# Substitutions in a minibinder against a DUF2147 domain-containing protein

A tryptophan in a loop, followed closely by a lysine, a valine and two leucines, distinguished the site studied on this DUF2147 domain-containing protein from Bacteroidota. The binder was a 72-residue minibinder. All structures and effects on binding were computed rather than measured, and may be mistaken.

Target sequence: MRLLSILILSLTCLLKPAYGPDTDTPANRICGKWESSEKNLVVEVYPYKNTFRAKMIRFTGGVSKAQPMESITDKKNPDPALRNRKVLGMDVVENLVYNPKSDSWENGRIYEIQSGKTWSAAAYLENENTLKVKGYWKVKLLGKTMTFHRL

Starting binder: QKNFGNLSPEELEEVMKEAMKEKYKQMPKYYKEGLKAYLKEGGEDPEEFKKEFMEFYKDQAKDLLEDLKELQ

Predicted structure:
Amino acid sequence: MRLLSILILSLTCLLKPAYGPDTDTPANRICGKWESSEKNLVVEVYPYKNTFRAKMIRFTGGVSKAQPMESITDKKNPDPALRNRKVLGMDVVENLVYNPKSDSWENGRIYEIQSGKTWSAAAYLENENTLKVKGYWKVKLLGKTMTFHRL
Amino acid sequence: QKNFGNLSPEELEEVMKEAMKEKYKQMPKYYKEGLKAYLKEGGEDPEEFKKEFMEFYKDQAKDLLEDLKELQ
């Protein structure tokens, strides 16, 4: 009786999962596939160490019969050595850090493929299915907000 | 004007001149409000901010001109 109760308690402790399924944290709500309101871009937001990144998974810019999406390269990049890298699967947002006080993701960088320019980035959820991403210079007042919808 | 994106060279030049005039008319407001926000958020170097803002604004004005040219 007492030995069985002790064994059940010990087995329960040994079977406890390691810390943190990532699916239930407030920060991980940003993760998933997101389509721009213009429907010209789909990105996937994913965790990377203690930050979040976004990668290109579908886009229409530069795509034609002669130039399929998989062949489009990062030709405006300021580094000539990077200009032949493929846009498909490329990280375009990096280093977003969740701030629980403001319920937002801050201190990121966003790369603008059309210009080769990099901006500061911040994001917040308007609701669970609408993501607002701001690219800005120095301060958010000097920036532009993009709207995405969860797929 | 003629059809959308079918301006004469003289009409395009006038559109570009007016866009630049308006863009730089707005610059003092964006500078003042941008500097205030920069300092409130813990910015430490208002003189460097001024220098970098002038370069940023000039680059944004250049991009506007290129966008207008592409409407042809």

In the starting model, F49, E52, F53 and F56 of the binder's helix 2 surrounded that tryptophan, target W137. From helix 1, Y30 rested on target L142 and A37 on target V139. Binder E52 formed a salt bridge with target K138, while binder D59 and D63 paired with target K117. Each trial altered the best design so far, called the parent sequence.

## The target loop around W137 and K138

In trial 1, the binder bearing F53L and D59E was predicted to engage the target far less tightly than the parent sequence. Binder F53 had packed against target W137 and L142, and D59 had paired with target K117. The variant had no reliable pose, so the smaller hydrophobe and the longer acid could not be judged separately.

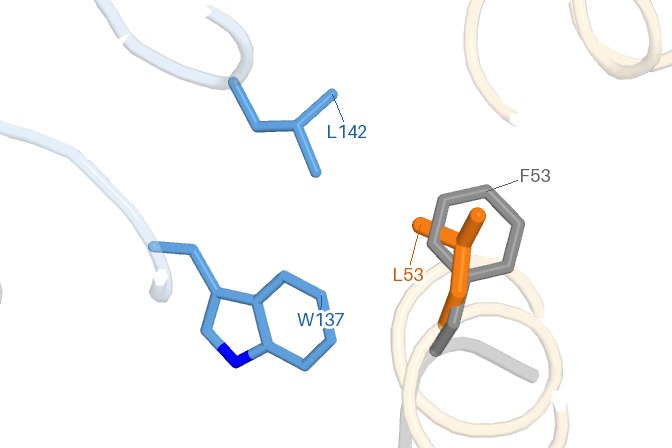
F53L beside target W137 and L142, with the old side chain in gray, the new in orange and target residues in blue. Dashes in these pictures mark polar contacts in a single prediction; a bond that most other predictions lack is treated as absent in the text.

With Y38F and E48Q in trial 2, predicted binding went up. Binder Y38 had only grazed target V139, whereas F38 packed against target K138, perhaps because a ring without a hydroxyl suited the lysine's hydrocarbon stem. Neither E48 nor Q48 made steady contact with the target. Both substitutions were carried forward, their individual effects unresolved.

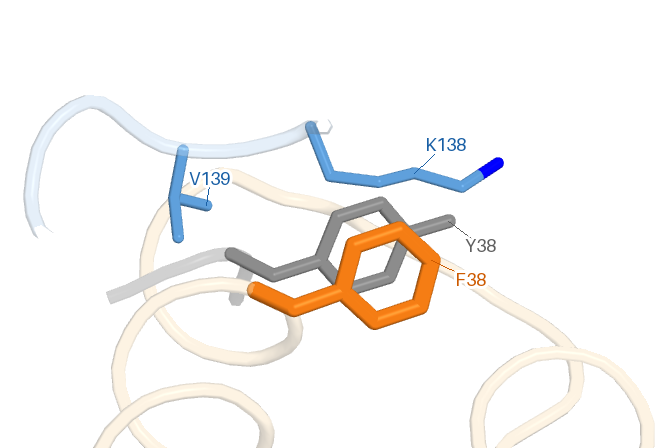
Y38F with target K138 and V139.

## The surface formed by W119, W137, L141 and L142

The F4L and F56W substitutions of trial 3 boosted predicted affinity. Binder F56 had packed on target W119 and W137, and the larger W56 also reached L142, although the salt bridge from binder D63 to target K117 was lost. Position 4, in a binder loop, had no lasting target contact in either form. The broader ring was a plausible but unisolated cause, and both substitutions entered the parent sequence.

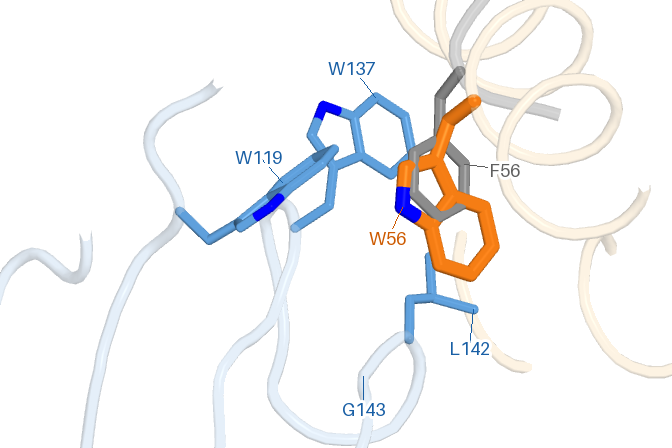
F56W among target W119, W137, L142 and G143.

In trial 4, E33L with W56L appeared strongly unfavorable to modelled binding. Binder position 33 only brushed target L141 before and after, while L56 kept target W119 and W137 but lost L142. Binder Y30 also left L142, E41 met target V139, and D63 moved away from the like charge of target E112. The pair was discarded.

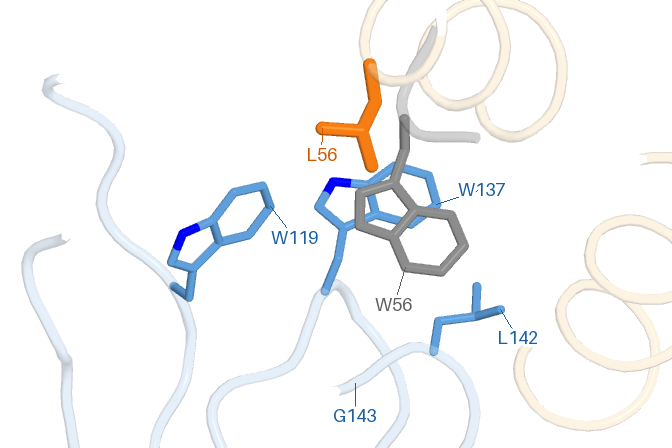
W56L among target W119, W137, L142 and G143.

The binder bearing W56L alone, in trial 5, was predicted to hold the target far less tightly than the parent sequence. The packing of W56 across target W119, W137 and L142 gave way to an uncertain pose. Leucine was therefore sufficient for a large loss, probably because it covered less of this surface than a broad, flat indole.

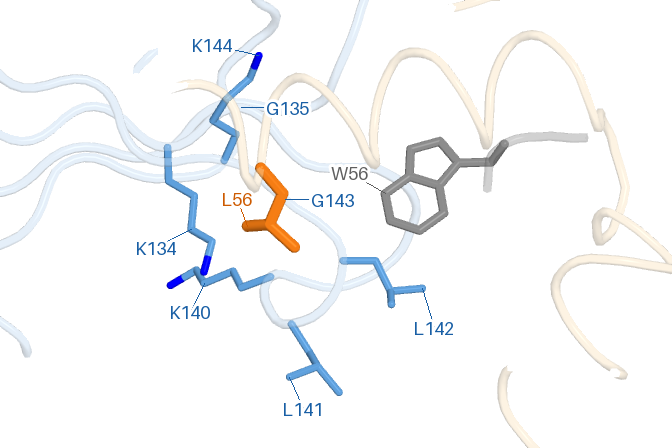
W56L laid onto the earlier design's pose, with target K134, G135, K140, L141, L142, G143 and K144.

With E33L alone in trial 6, predicted binding stayed about level. Binder L33 packed against target L141, which E33 had merely skimmed, but the added hydrophobic contact brought no evident benefit. The parent sequence kept E33.

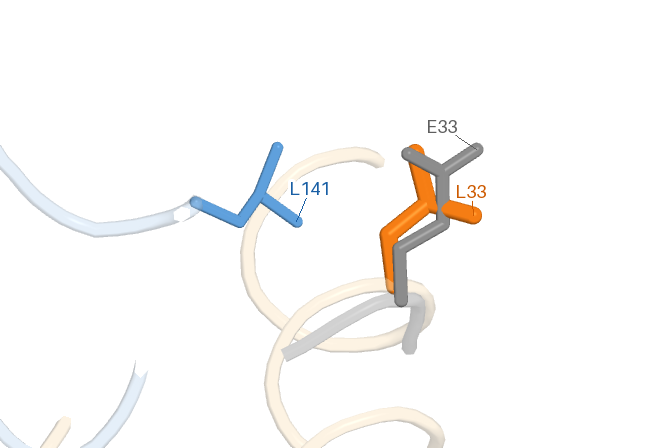
E33L next to target L141.

## Helix 2 and its surroundings

The Y57W substitution of trial 7 left predicted affinity essentially unchanged. Although adjacent to binder W56, position 57 made no steady target contact as either residue, so the larger ring presumably had nothing more to cover. It was not retained.

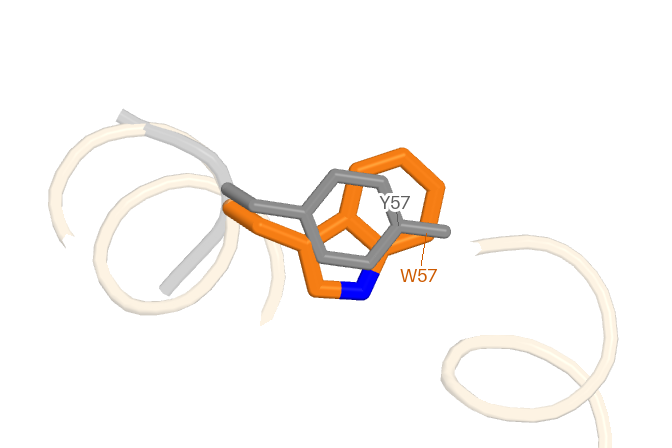
Y57W, with no target residue close enough to be drawn.

In trial 8, E52Y appeared highly detrimental to modelled binding. Binder E52 had both packed on target W137 and formed a salt bridge with K138, and the variant could not be placed with confidence. Tyrosine removed the negative charge and added bulk, either of which might explain the loss. E52 remained.

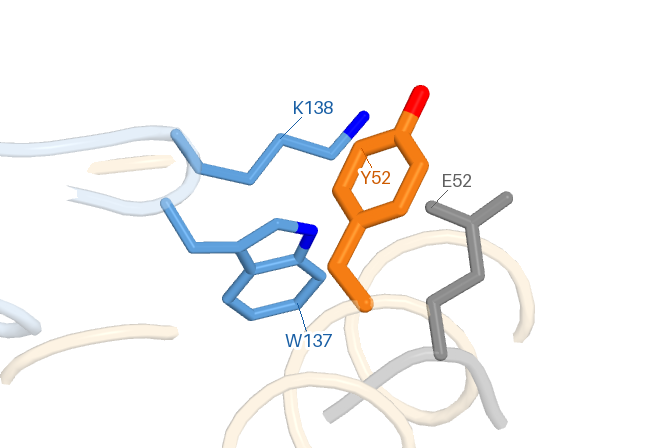
E52Y laid onto the earlier design's pose, beside target W137 and K138.

The binder bearing W56L and D59S, in trial 9, was expected to bind far more weakly than the parent sequence. L56 again lost target L142, as did binder Y30, and S59 offered target K117 a hydrogen bond in place of a salt bridge. Binder D63 left target E112 to pair with K117, and E41 packed on target V139, without rescuing the design. Since W56L alone had caused a large predicted loss, the effect of serine remained unclear.

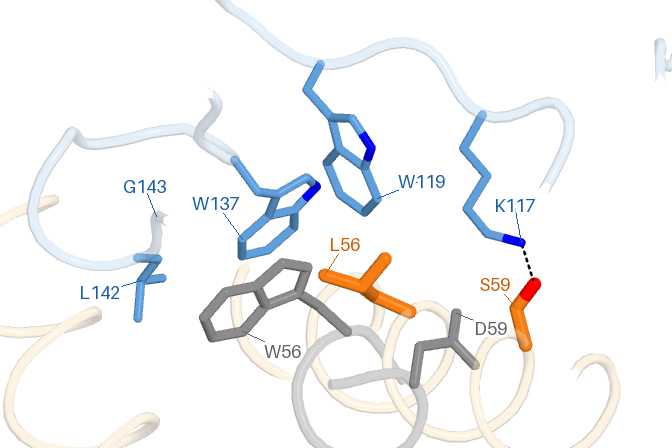
W56L and D59S with target K117, W119, W137, L142 and G143.

With K23H and W56L in trial 10, predicted binding went down. Binder position 23 had no steady target contact as lysine or histidine, and L56 touched target W119 and W137 but no longer L142. Binder D63 regained its salt bridge with target K117. That bridge had also formed in trial 9, so it did not by itself explain the milder decline here. Neither substitution was kept.

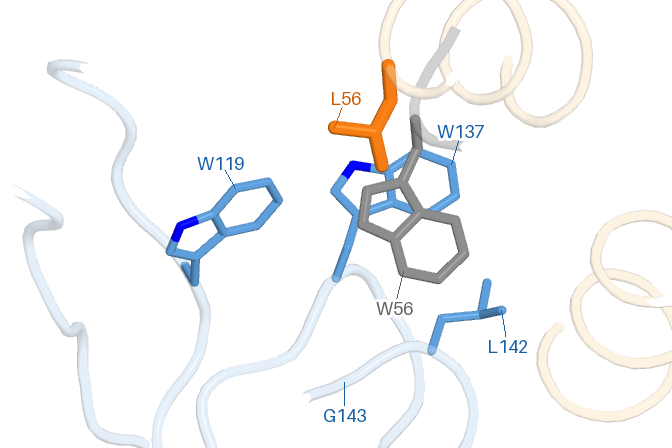
W56L against target W119, W137, L142 and G143.

The F53L substitution alone, in trial 11, severely compromised predicted affinity. With the ring that had lain against target W137 and L142 removed, no dependable pose emerged. This was enough to account for trial 1, and suggested that the position needed the size or flatness of phenylalanine as well as hydrophobicity.

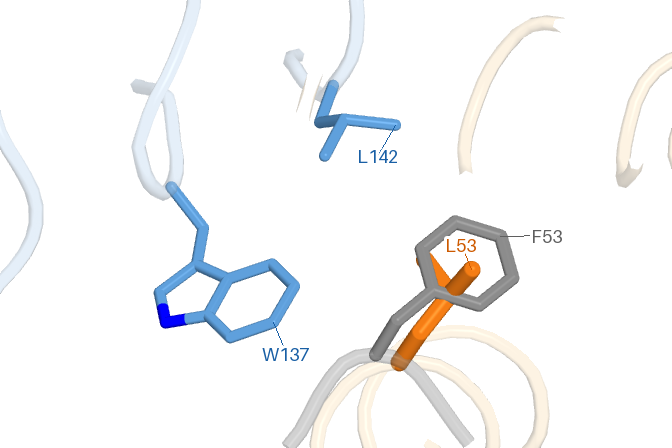
F53L with target W137 and L142.

In trial 12, E52Y with Q60L appeared very unfavorable to modelled binding. Binder E52 had engaged target W137 and K138, while Q60 had only a glancing contact with W119. The pose was again unresolved, so leucine at position 60 did not compensate for replacing the glutamate. The parent sequence stood.

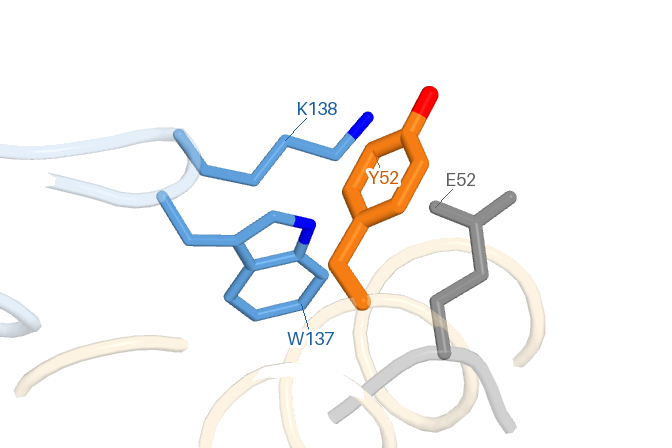
E52Y laid onto the earlier design's pose, near target W137 and K138.

## Contacts with V139, L141 and K117

The binder bearing A37L, in trial 13, was predicted to engage the target more tightly than the parent sequence. Binder A37 had packed only on target V139, whereas L37 extended to L141 as well. The longer nonpolar side chain probably buried more of this hydrophobic stretch of loop. A37L was carried forward.

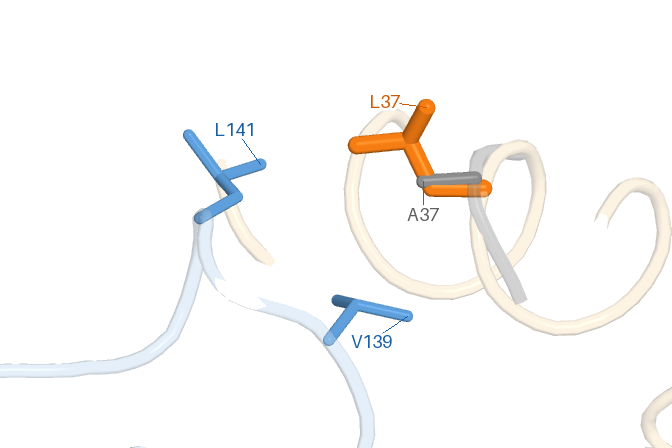
A37L against target V139 and L141.

With D59R in trial 14, predicted binding fell. The salt bridge from binder D59 to target K117 was replaced by an arginine close to that lysine. Exchanging attraction for repulsion was the likely cause, and D59 was kept.

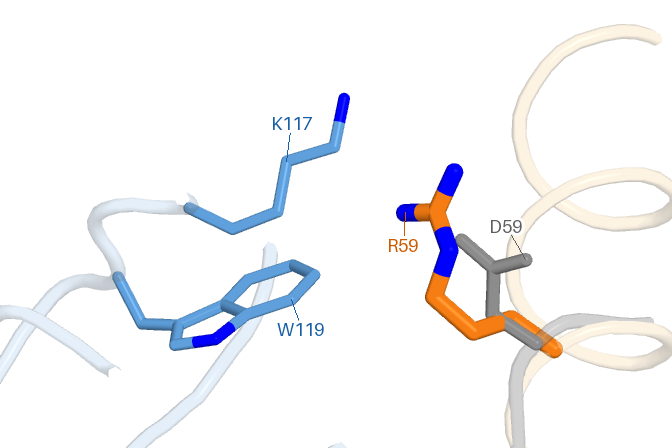
D59R with target K117 and W119.

## Packing by both helices along the target loop

The L37V and F49L substitutions of trial 15 sharply reduced predicted affinity. Binder L37 had covered target V139 and L141, and F49 had covered W137 and K138. Both replacements were smaller and may have left gaps, but the variant lacked a trustworthy pose and neither was tested alone. Both were rejected.

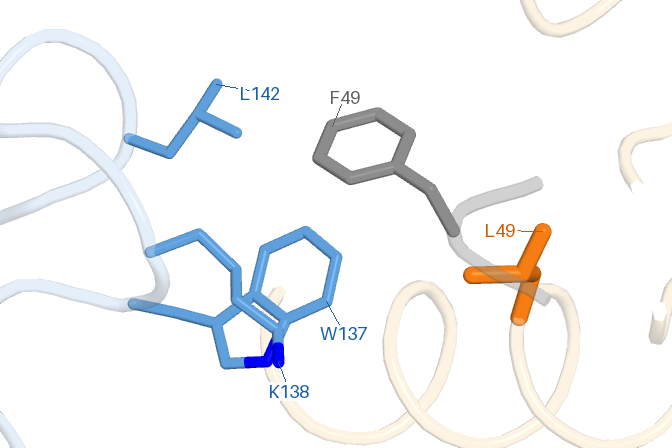
F49L laid onto the earlier design's pose, with target W137, K138 and L142.

In trial 16, Y30D with W56F appeared strongly adverse to modelled binding. Binder Y30 had packed on target L141 and L142, whereas D30 only grazed L142. F56 kept the same partners as W56, namely target W119, W137 and L142. The contacts thus pointed toward the short, charged aspartate beside the leucines, although the smaller ring at 56 may have contributed. The pair was dropped.

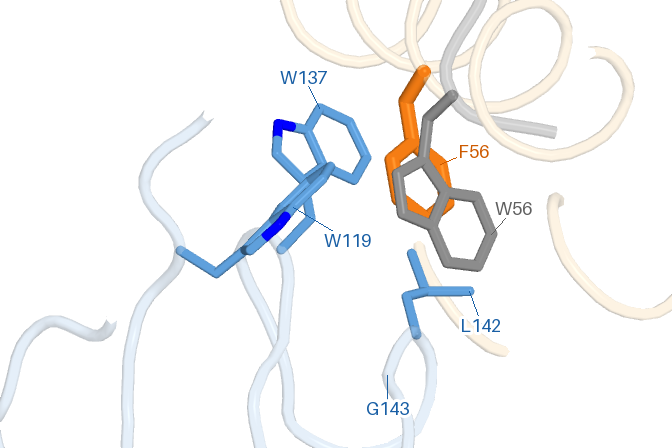
W56F among target W119, W137, L142 and G143.

The binder bearing E33I and G34V, in trial 17, was predicted to bind far less tightly than the parent sequence and had no settled pose. Binder E33 had lightly touched target L141, and G34 had lain just against V139, L141 and L142. Valine may have crowded that close approach, and both new residues were β-branched, which helices tend to disfavor. Neither was isolated or retained.

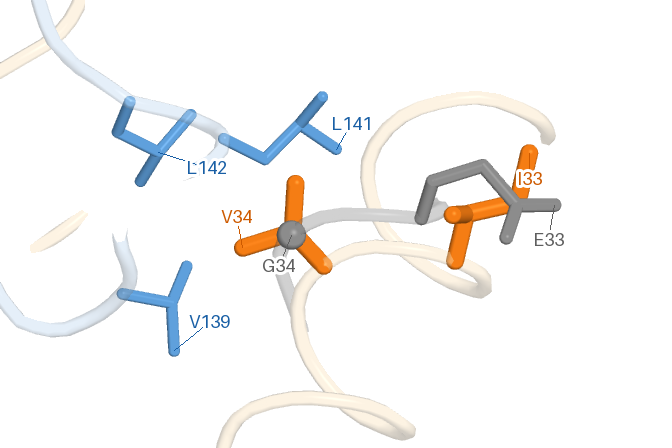
G34V and E33I with target V139, L141 and L142.

With G34K and L37Y in trial 18, predicted binding dropped steeply and the pose became uncertain. Lysine brought length and charge where binder G34 had skirted target V139, L141 and L142, while tyrosine enlarged the side chain that had fitted V139 and L141. Crowding by either was possible, and the parent sequence was unchanged.

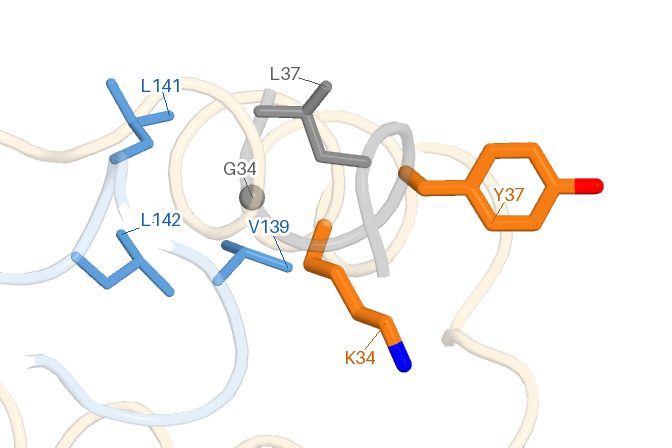
L37Y and G34K laid onto the earlier design's pose, with target V139, L141 and L142.

## The complex and the requirements of the site

The best design came from trial 13 and carried F4L, A37L, Y38F, E48Q and F56W. Its modelled interface was confident, and it was predicted to bind far better than the starting binder.

Final binder: QKNLGNLSPEELEEVMKEAMKEKYKQMPKYYKEGLKLFLKEGGEDPEQFKKEFMEWYKDQAKDLLEDLKELQ

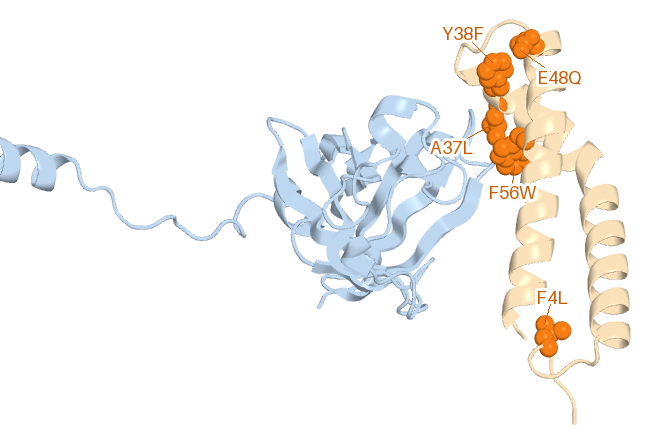
The final complex, with the target in pale blue, the binder in pale orange and side chains differing from the start as orange spheres.

The predictions favored broad aromatic side chains on the binder's helix 2, with W56 across target W119, W137 and L142, and F53 against W137 and L142. On helix 1 they favored leucine over alanine at 37, spanning target V139 and L141. Binder Y30 on the target leucines, F38 on K138, F49 on W137 and K138, and the small G34 belonged to the best arrangement, although they were varied only in combination.

Around this core, the predictions favored acids facing the target's lysines, with binder E52 at K138 and D59 at K117. Binder D63 paired with target K144 while lying near E112, but was never substituted. Larger or more hydrophobic residues at 57 and 33 offered no predicted gain. The changes to avoid were leucine at 53 or 56, tyrosine at 52, a positive charge at 59 and, less certainly, an acid at 30 or added bulk at 34.